# Fitting a minibinder to a NIPSNAP family protein

The binder covers a mixed surface on a NIPSNAP family protein from Kitasatospora: a strand offering backbone hydrogen bonds, a cluster of aromatic side chains, a short loop and a helix rich in aspartate.

Target sequence: MITCVVEYVIDPAQIEAFERFGRRWMELVNRHGGTHHGYFLPAEGASDKALALFSFPSLAAYEQYRTLFGKDPDFIEADHIRDDSGCVLRYERTFMRPLLPDPSP

Starting binder, 94 residues: SFIEELRELAEESERRGFVLNEAKEKLRKLFKKYGIDPKAVDKIVEFKLKDERKAKDAEELRRKFEELLRSLAGELGSSETAEILYDLFFSQGP

Computed backbone of the complex, before any changes:
């Protein structure tokens, strides 16, 4: 299992667009072989930082999902939310090995 | 070479991610280094902002984008260069 961690610098004035962007991408990741763990937004102390985490069974599974970028109309529409609003000022992806707690019986 | 450095830039974008303005600035520097008019990058950015939605689907978008690249510079007309630039601007993801 591999986890993609995306660190965002966002425009706080465009937070509603960023929320729409995040909701759409959670849906697309979940539909296309991934598991989205959520978007994490500024809460206290006014900040321009956000975080998203989602996982795939392997890098190969991630690469299959990625083949839809720039091709599938739903993926293109989802990218347009970011592009049209300017809600993301910078972002950085890091691929990590998850170390998660054991699920309770 | 230009294509090797362009490929490296695209690989970096795939891992780290670039917003439009980052891609613009990095490509302008690369174009200048290899003697390609950096204003060609400005035309590519303009195409993304103004013309992307005019295409009915991704296939038409790719075709129009390739036509633009050939009109801007001979170095940009190759199939490999067009594919890399297309991915850089239209295949970004979350």
């Amino acid at each position: 299992m591999i986890t993609c961690v995306v660190e965002y610098v966002i425009d706080p004035a465009q937070i509603e667009a960023f929320e729409r962007f995040g909701r759409r991408w959670m849906e697309l990741v979940n539909r296309h072989g991934g598991t989205h763990h959520g978007y994490f937004l500024p809460a206290e102390g006014a900040s321009d930082k956000a975080l998203a985490l989602f996982s795939f069974p392997s890098l190969a599974a991630y690469e299959q999902y990625r083949t839809l970028f720039g091709k599938d109309p739903d993926f293109i529409e989802a990218d347009h939310i970011r592009d049209d609003s300017g809600c993301v000022l910078r972002y950085e992806r890091t691929f990590m090995r998850p170390l998660l707690p054991d699920p309770s019986p | 070479s230009f294509i090797e450095e362009l490929r490296e830039l695209a690989e970096e974008s795939e891992r780290r991610g670039f917003v439009l303005n980052e891609a613009k600035e990095k490509l302008r520097k690369l174009f200048k280094k290899y003697g390609i008019d950096p204003k060609a990058v400005d035309k590519i950015v303009e195409f993304k902002l103004k013309d992307e939605r005019k295409a009915k689907d991704a296939e038409e978008l790719r075709r129009k984008f390739e036509e633009l690249l050939r009109s801007l510079a001979g170095e940009l007309g190759s199939s490999e260069t067009a594919e890399i630039l297309y991915d850089l601007f239209f295949s970004q993801g979350p």

All structures and binding changes here are computed predictions, not laboratory measurements. Each step alters the working design, the best one so far. Target residues are always labelled as such; all others belong to the binder.

## The target's acidic helix and neighbouring loop

Step 1 combines G17A and F18L, in a loop that grazes target Y91, with R53V in helix 3, where arginine rests on target H80 and pairs with target D84. Predicted binding falls. The variant cannot be placed reliably, so its contacts offer no explanation.

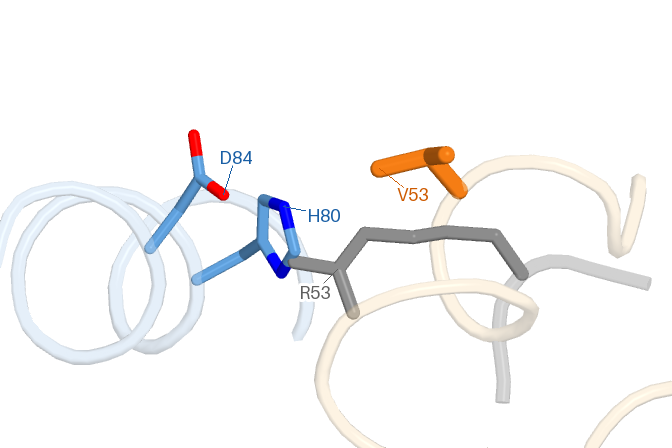
R53V beside target H80 and D84, with the old side chain gray, the new one orange and target residues blue. The close-ups each come from a single predicted structure, whose polar contacts are dashed; only those that persist from model to model count as bonds in the text.

Step 2 makes E14W, R53T and P94E. E14, in helix 1, forms a salt bridge with target R66, as R53 does with target D84; the terminal P94 lies against target W25, F54 and F69. Modelled binding is about unchanged, and the starting design stays. W14 spreads over target Y62, R66, R93 and F95, and E94 pairs with target R93, while T53 disengages. Gains and losses may cancel.

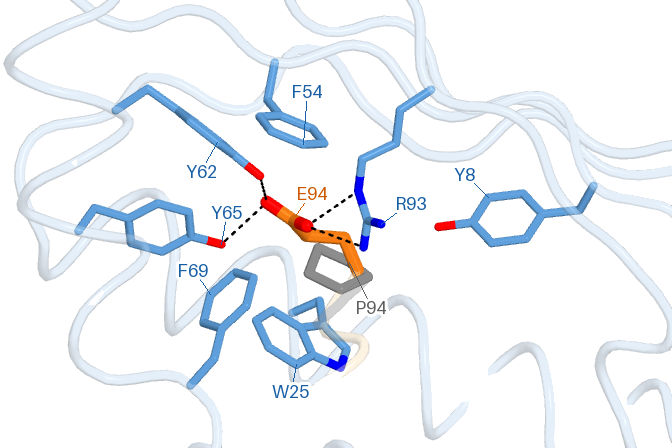
P94E among target Y8, W25, F54, Y62, Y65, F69 and R93.

Step 3 makes S91A in the C-terminal tail, where serine touches target F69 and hydrogen-bonds to its backbone. The binder is predicted to become tighter, and this is now the working design. Alanine gives up the bond but keeps the packing, and Q92 gains a backbone hydrogen bond to target D79. A small nonpolar group probably suits this aromatic neighbour better than a hydroxyl.

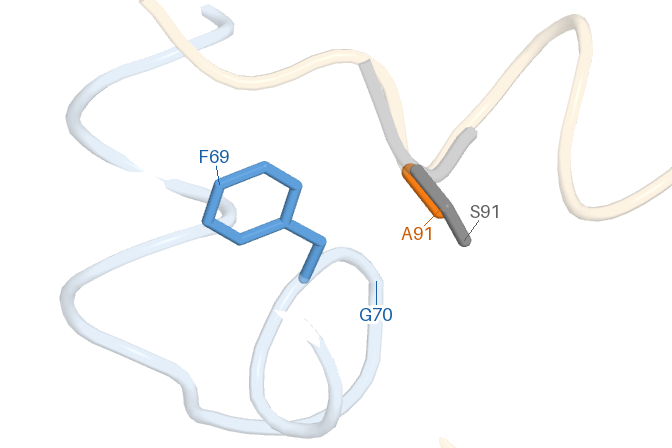
S91A beside target F69 and G70.

Step 4 makes K48Q in helix 3, replacing a lysine salt-bridged to target D83. The variant is expected to attach less firmly. Glutamine finds no lasting partner, and V19 slips off target V88 and Y91, suggesting that the charge pair helps seat this version of the binder.

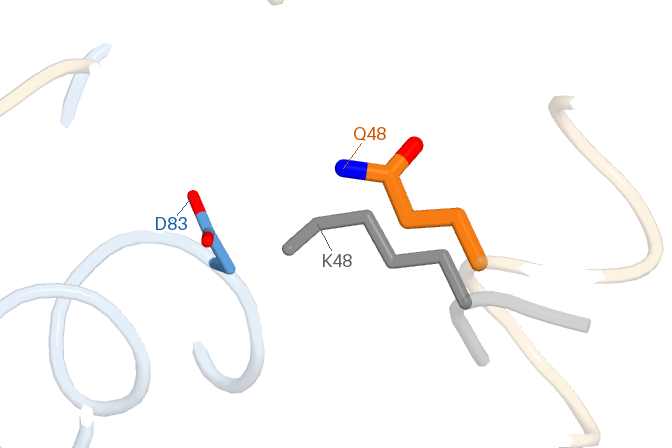
K48Q near target D83.

## Along the target's strand

Step 5 combines E22L, F90N and Q92W. E22 in helix 2 grazes target R90, F90 in helix 5 shares a backbone hydrogen bond with target G70, and Q92 in the tail bonds to target D79, R82 and R93. Predicted affinity drops sharply. No dependable bound structure emerges, and no one substitution can be blamed.

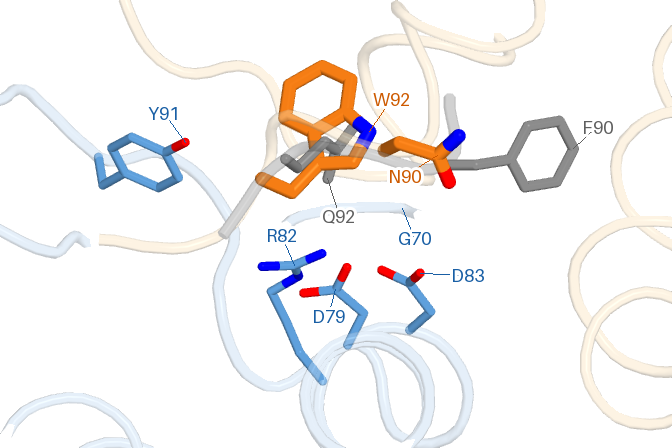
Q92W and F90N with target G70, D79, R82, D83 and Y91.

Step 6 makes R15H and R16Y in helix 1, where R15 bonds backbone to backbone with target R93 and R16 leans on target E92. The pair hurts computed binding. Both contacts survive, while G17 gains a bond to target Y91 and V19 loses its packing there. These shifts do not clearly explain the decline.

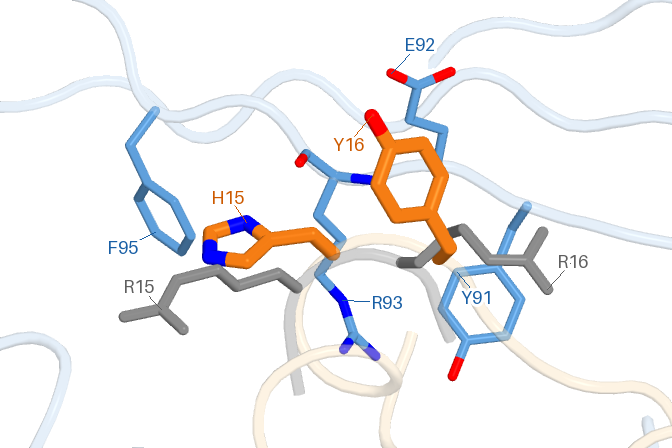
R15H and R16Y beside target Y91, E92, R93 and F95.

Step 7 pairs V19T, in the loop covering target V88, L89 and Y91, with A58L in helix 4, against target K71. Predicted binding rises, and both are carried forward. Each keeps its partners, L20 now meets target D83, and the Q92 and G93 backbones bond to target Y91, although E14 loses its salt bridge. Threonine preserves valine's branched shape, and leucine may cover more of the lysine's hydrocarbon stem, but their contributions cannot be separated.

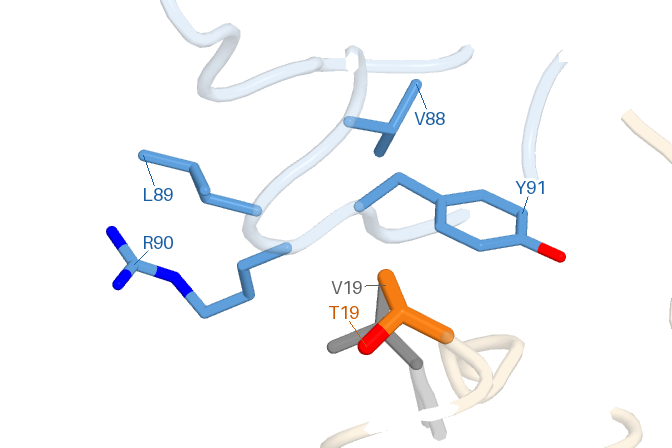
V19T against target V88, L89, R90 and Y91.

## Around the target's aspartates and arginines

Step 8 makes E22R, L49I and F90R. E22 lightly touches target L89 and R90, L49 in helix 3 skims target D83 and D84, and F90 bonds to target G70. Relative to the working design, modelled binding is severely impaired. The binder's placement is uncertain, though repulsion between the added arginines and target R90 or K71 is conceivable.

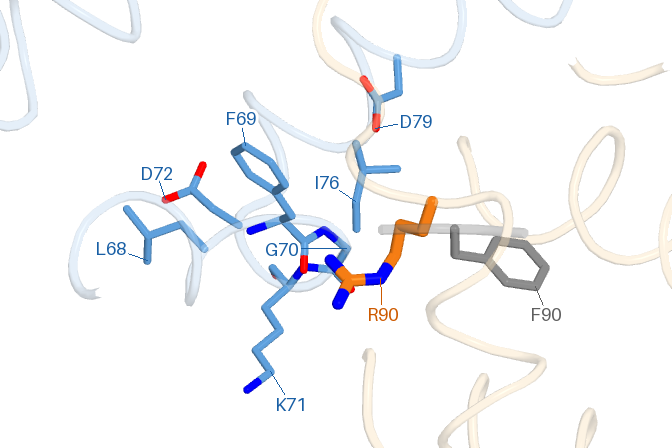
F90R, overlaid on the earlier design's pose, with target L68, F69, G70, K71, D72, I76 and D79.

Step 9 combines L20A, F89I and Q92N. L20 in helix 2 rests on target D83, which F89 in helix 5 just reaches, and the Q92 backbone bonds to target Y91 and R93. The result is predicted to be a much weaker binder. A20 and I89 fall out of contact, and N92 trades target R93 for target R82. Thinner packing around target D83 may contribute.

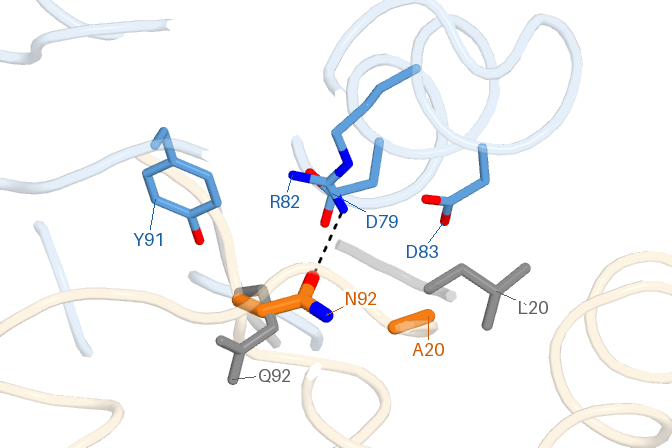
Q92N and L20A with target D79, R82, D83 and Y91.

Step 10 makes E14Q, where glutamate lies against target R66 and bonds through its backbone to target R93. The binder is expected to hold about as firmly, and the substitution is not kept. Glutamine only brushes those partners, so the glutamate's charge apparently adds little here.

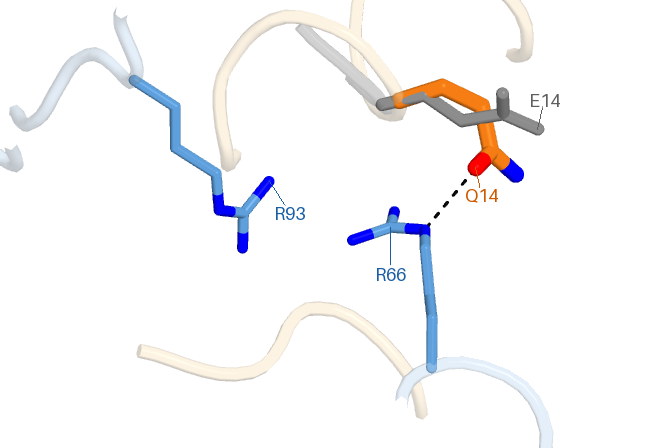
E14Q near target R66 and R93.

Step 11 makes L20K, E52S and Q92Y. L20 touches target D83, E52 in helix 3 hydrogen-bonds to target H80, and Q92 holds target Y91 and R93. The combination greatly lowers predicted affinity. K20 forms no salt bridge, S52 loses contact, and Y92 lies on target R82 and Y91 without the former backbone bonds. The bulky ring may displace the tail.

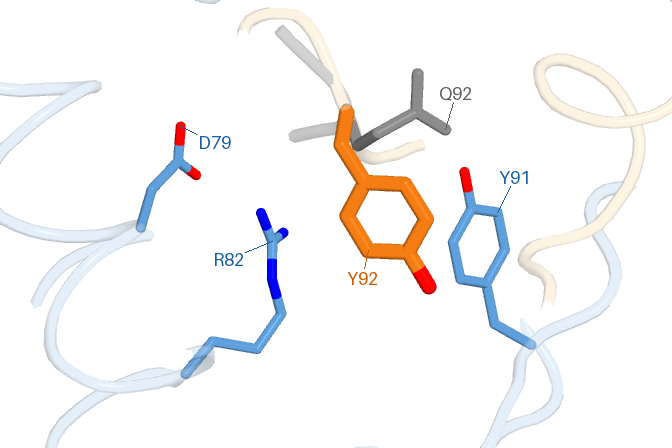
Q92Y beside target D79, R82 and Y91.

Step 12 tries K48Q in the current working design, whose lysine both packs and pairs with target D83. The substitution hurts computed binding. Glutamine now hydrogen-bonds to that aspartate, but a neutral bond alone seems not to replace the charge pair.

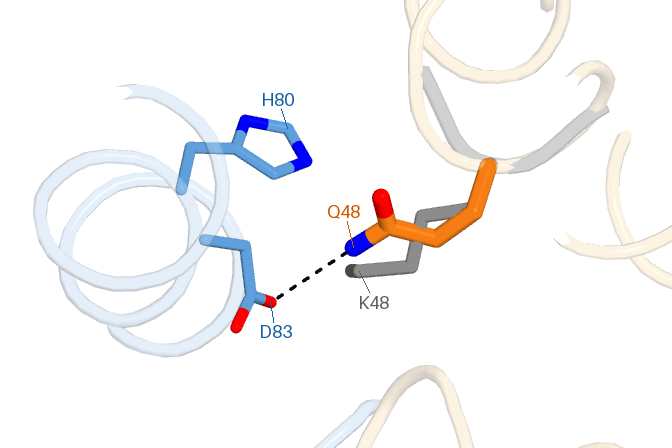
K48Q with target H80 and D83.

Step 13 joins E14F, K48Q and E52A, at residues contacting target R66, D83 and H80 respectively. Predicted binding moves upward, and all three enter the working design. F14 lies on target R66 and retains the backbone bond to target R93, Q48 bonds to target D83, and A52 has no stable partner. An aromatic ring against arginine can be favorable, and removing E52 near an acidic surface may make the positive charge at 48 dispensable. Neither idea is tested in isolation.

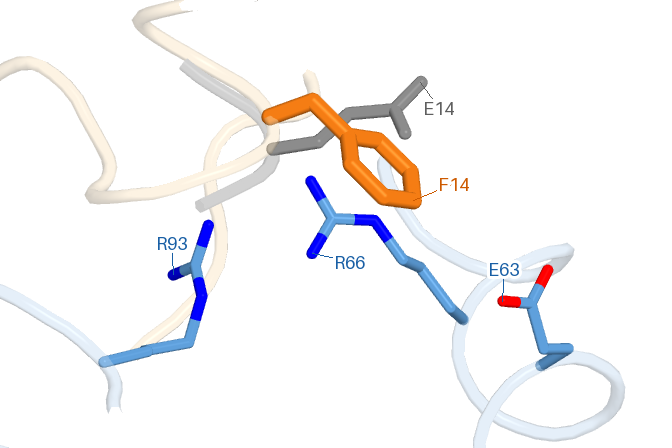
E14F with target E63, R66 and R93.

## The binder's tail and the interface margins

Step 14 makes A91I, where alanine sits against target F69. Compared with the working design, modelled binding is greatly impaired. Isoleucine touches target F69 and G70, but the backbone bonds from F90 to target G70 and from Q92 to target Y91 disappear. The larger, branched side chain probably wedges its neighbours out of position.

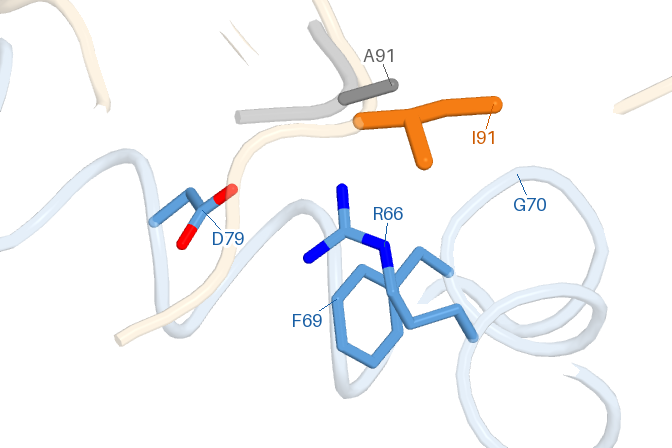
A91I among target R66, F69, G70 and D79.

Step 15 combines R53K, Q92M and G93P. R53 engages target H80 and D84, while the two tail residues together make backbone bonds to target D79, R82, Y91 and R93. The binder becomes far weaker in the prediction. K53 disengages, M92 makes only glancing contact, and P93 loses the bond to target D79. Proline may forbid a tail shape that glycine allows, though all three changes could contribute.

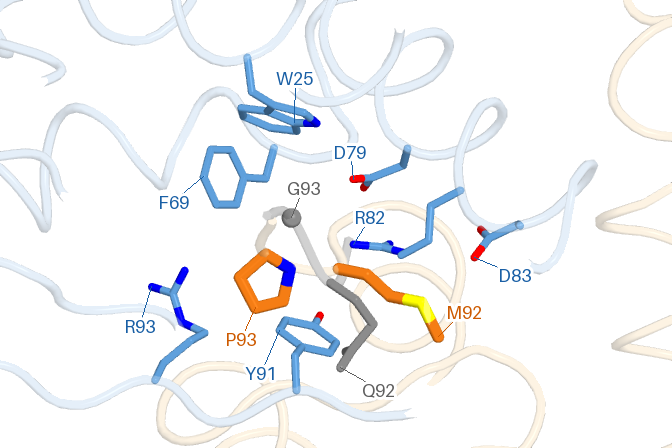
G93P and Q92M with target W25, F69, D79, R82, D83, Y91 and R93.

Step 16 makes D57S in a loop, at a residue with no persistent target contact. Attachment is expected to be about equally firm, and the working design stands. Serine also stays clear of the target, which probably explains the indifference.

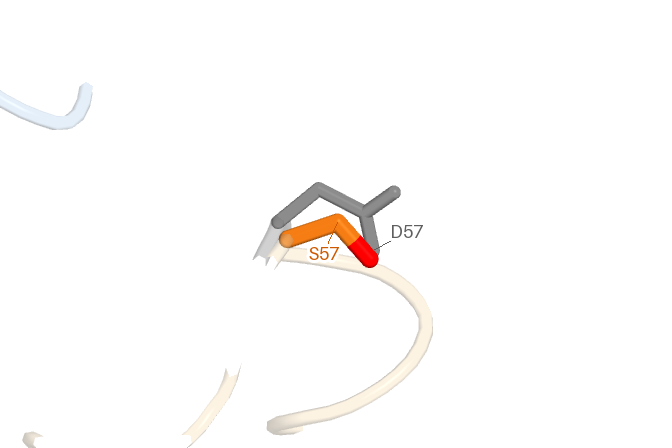
D57S, with no target residue near enough to draw.

Step 17 makes R16Q, F90R and A91G, whose original residues meet target E92, G70 and F69 respectively. Predicted affinity is much lower. Q16 and G91 keep only faint contacts, the backbone bond at position 90 is lost, and T19 leaves target V88 and L89. The binder seems to loosen along both the target's loop and its strand.

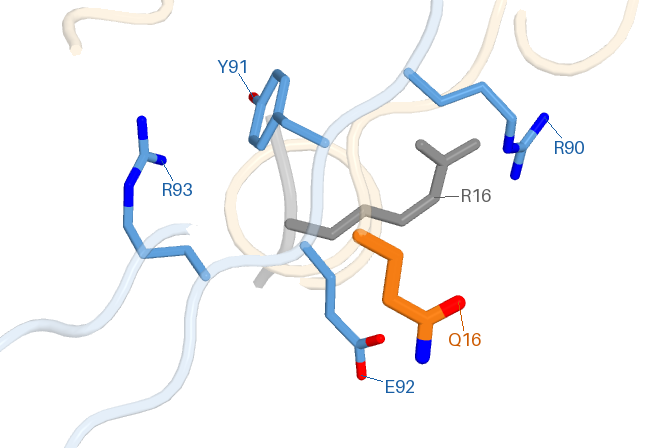
R16Q beside target R90, Y91, E92 and R93.

## The interface as a whole

The best design is that of step 13, carrying E14F, V19T, K48Q, E52A, A58L and S91A. Its predicted binding is far better than the starting binder's, and its interface is modelled with confidence.

Final sequence: SFIEELRELAEESFRRGFTLNEAKEKLRKLFKKYGIDPKAVDKIVEFQLKDARKAKDLEELRRKFEELLRSLAGELGSSETAEILYDLFFAQGP

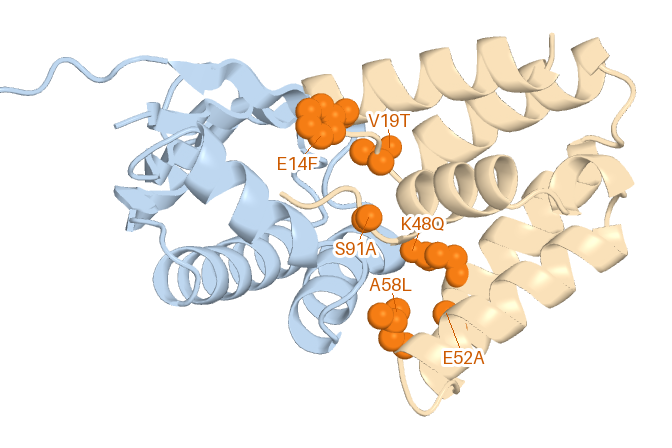
The final complex, with the target pale blue, the binder pale orange and side chains that differ from the start as orange spheres.

The predictions favor a closely fitted C-terminal segment: backbone bonds from F90 to target G70 and from Q92 and G93 to the target's strand and acidic helix, with P94 against target F21, W25 and F69. Position 91 gives the clearest lesson, preferring small, nonpolar alanine to either serine or isoleucine. Every variant that replaces F90, Q92 or G93 fares far worse, although always alongside other substitutions.

Elsewhere, the favored design sets aromatic F14 on target R66, R16 on target E92, branched T19 on the strand, L20 on target D83 and L58 on target K71, while R53 pairs with target D84. Support for these side chains comes from combined changes. Opposite target D83, the predictions favor lysine at 48, accepting glutamine only in the company of F14 and A52. They argue against removing that charge on its own, and against adding tail bulk at the expense of backbone hydrogen bonds.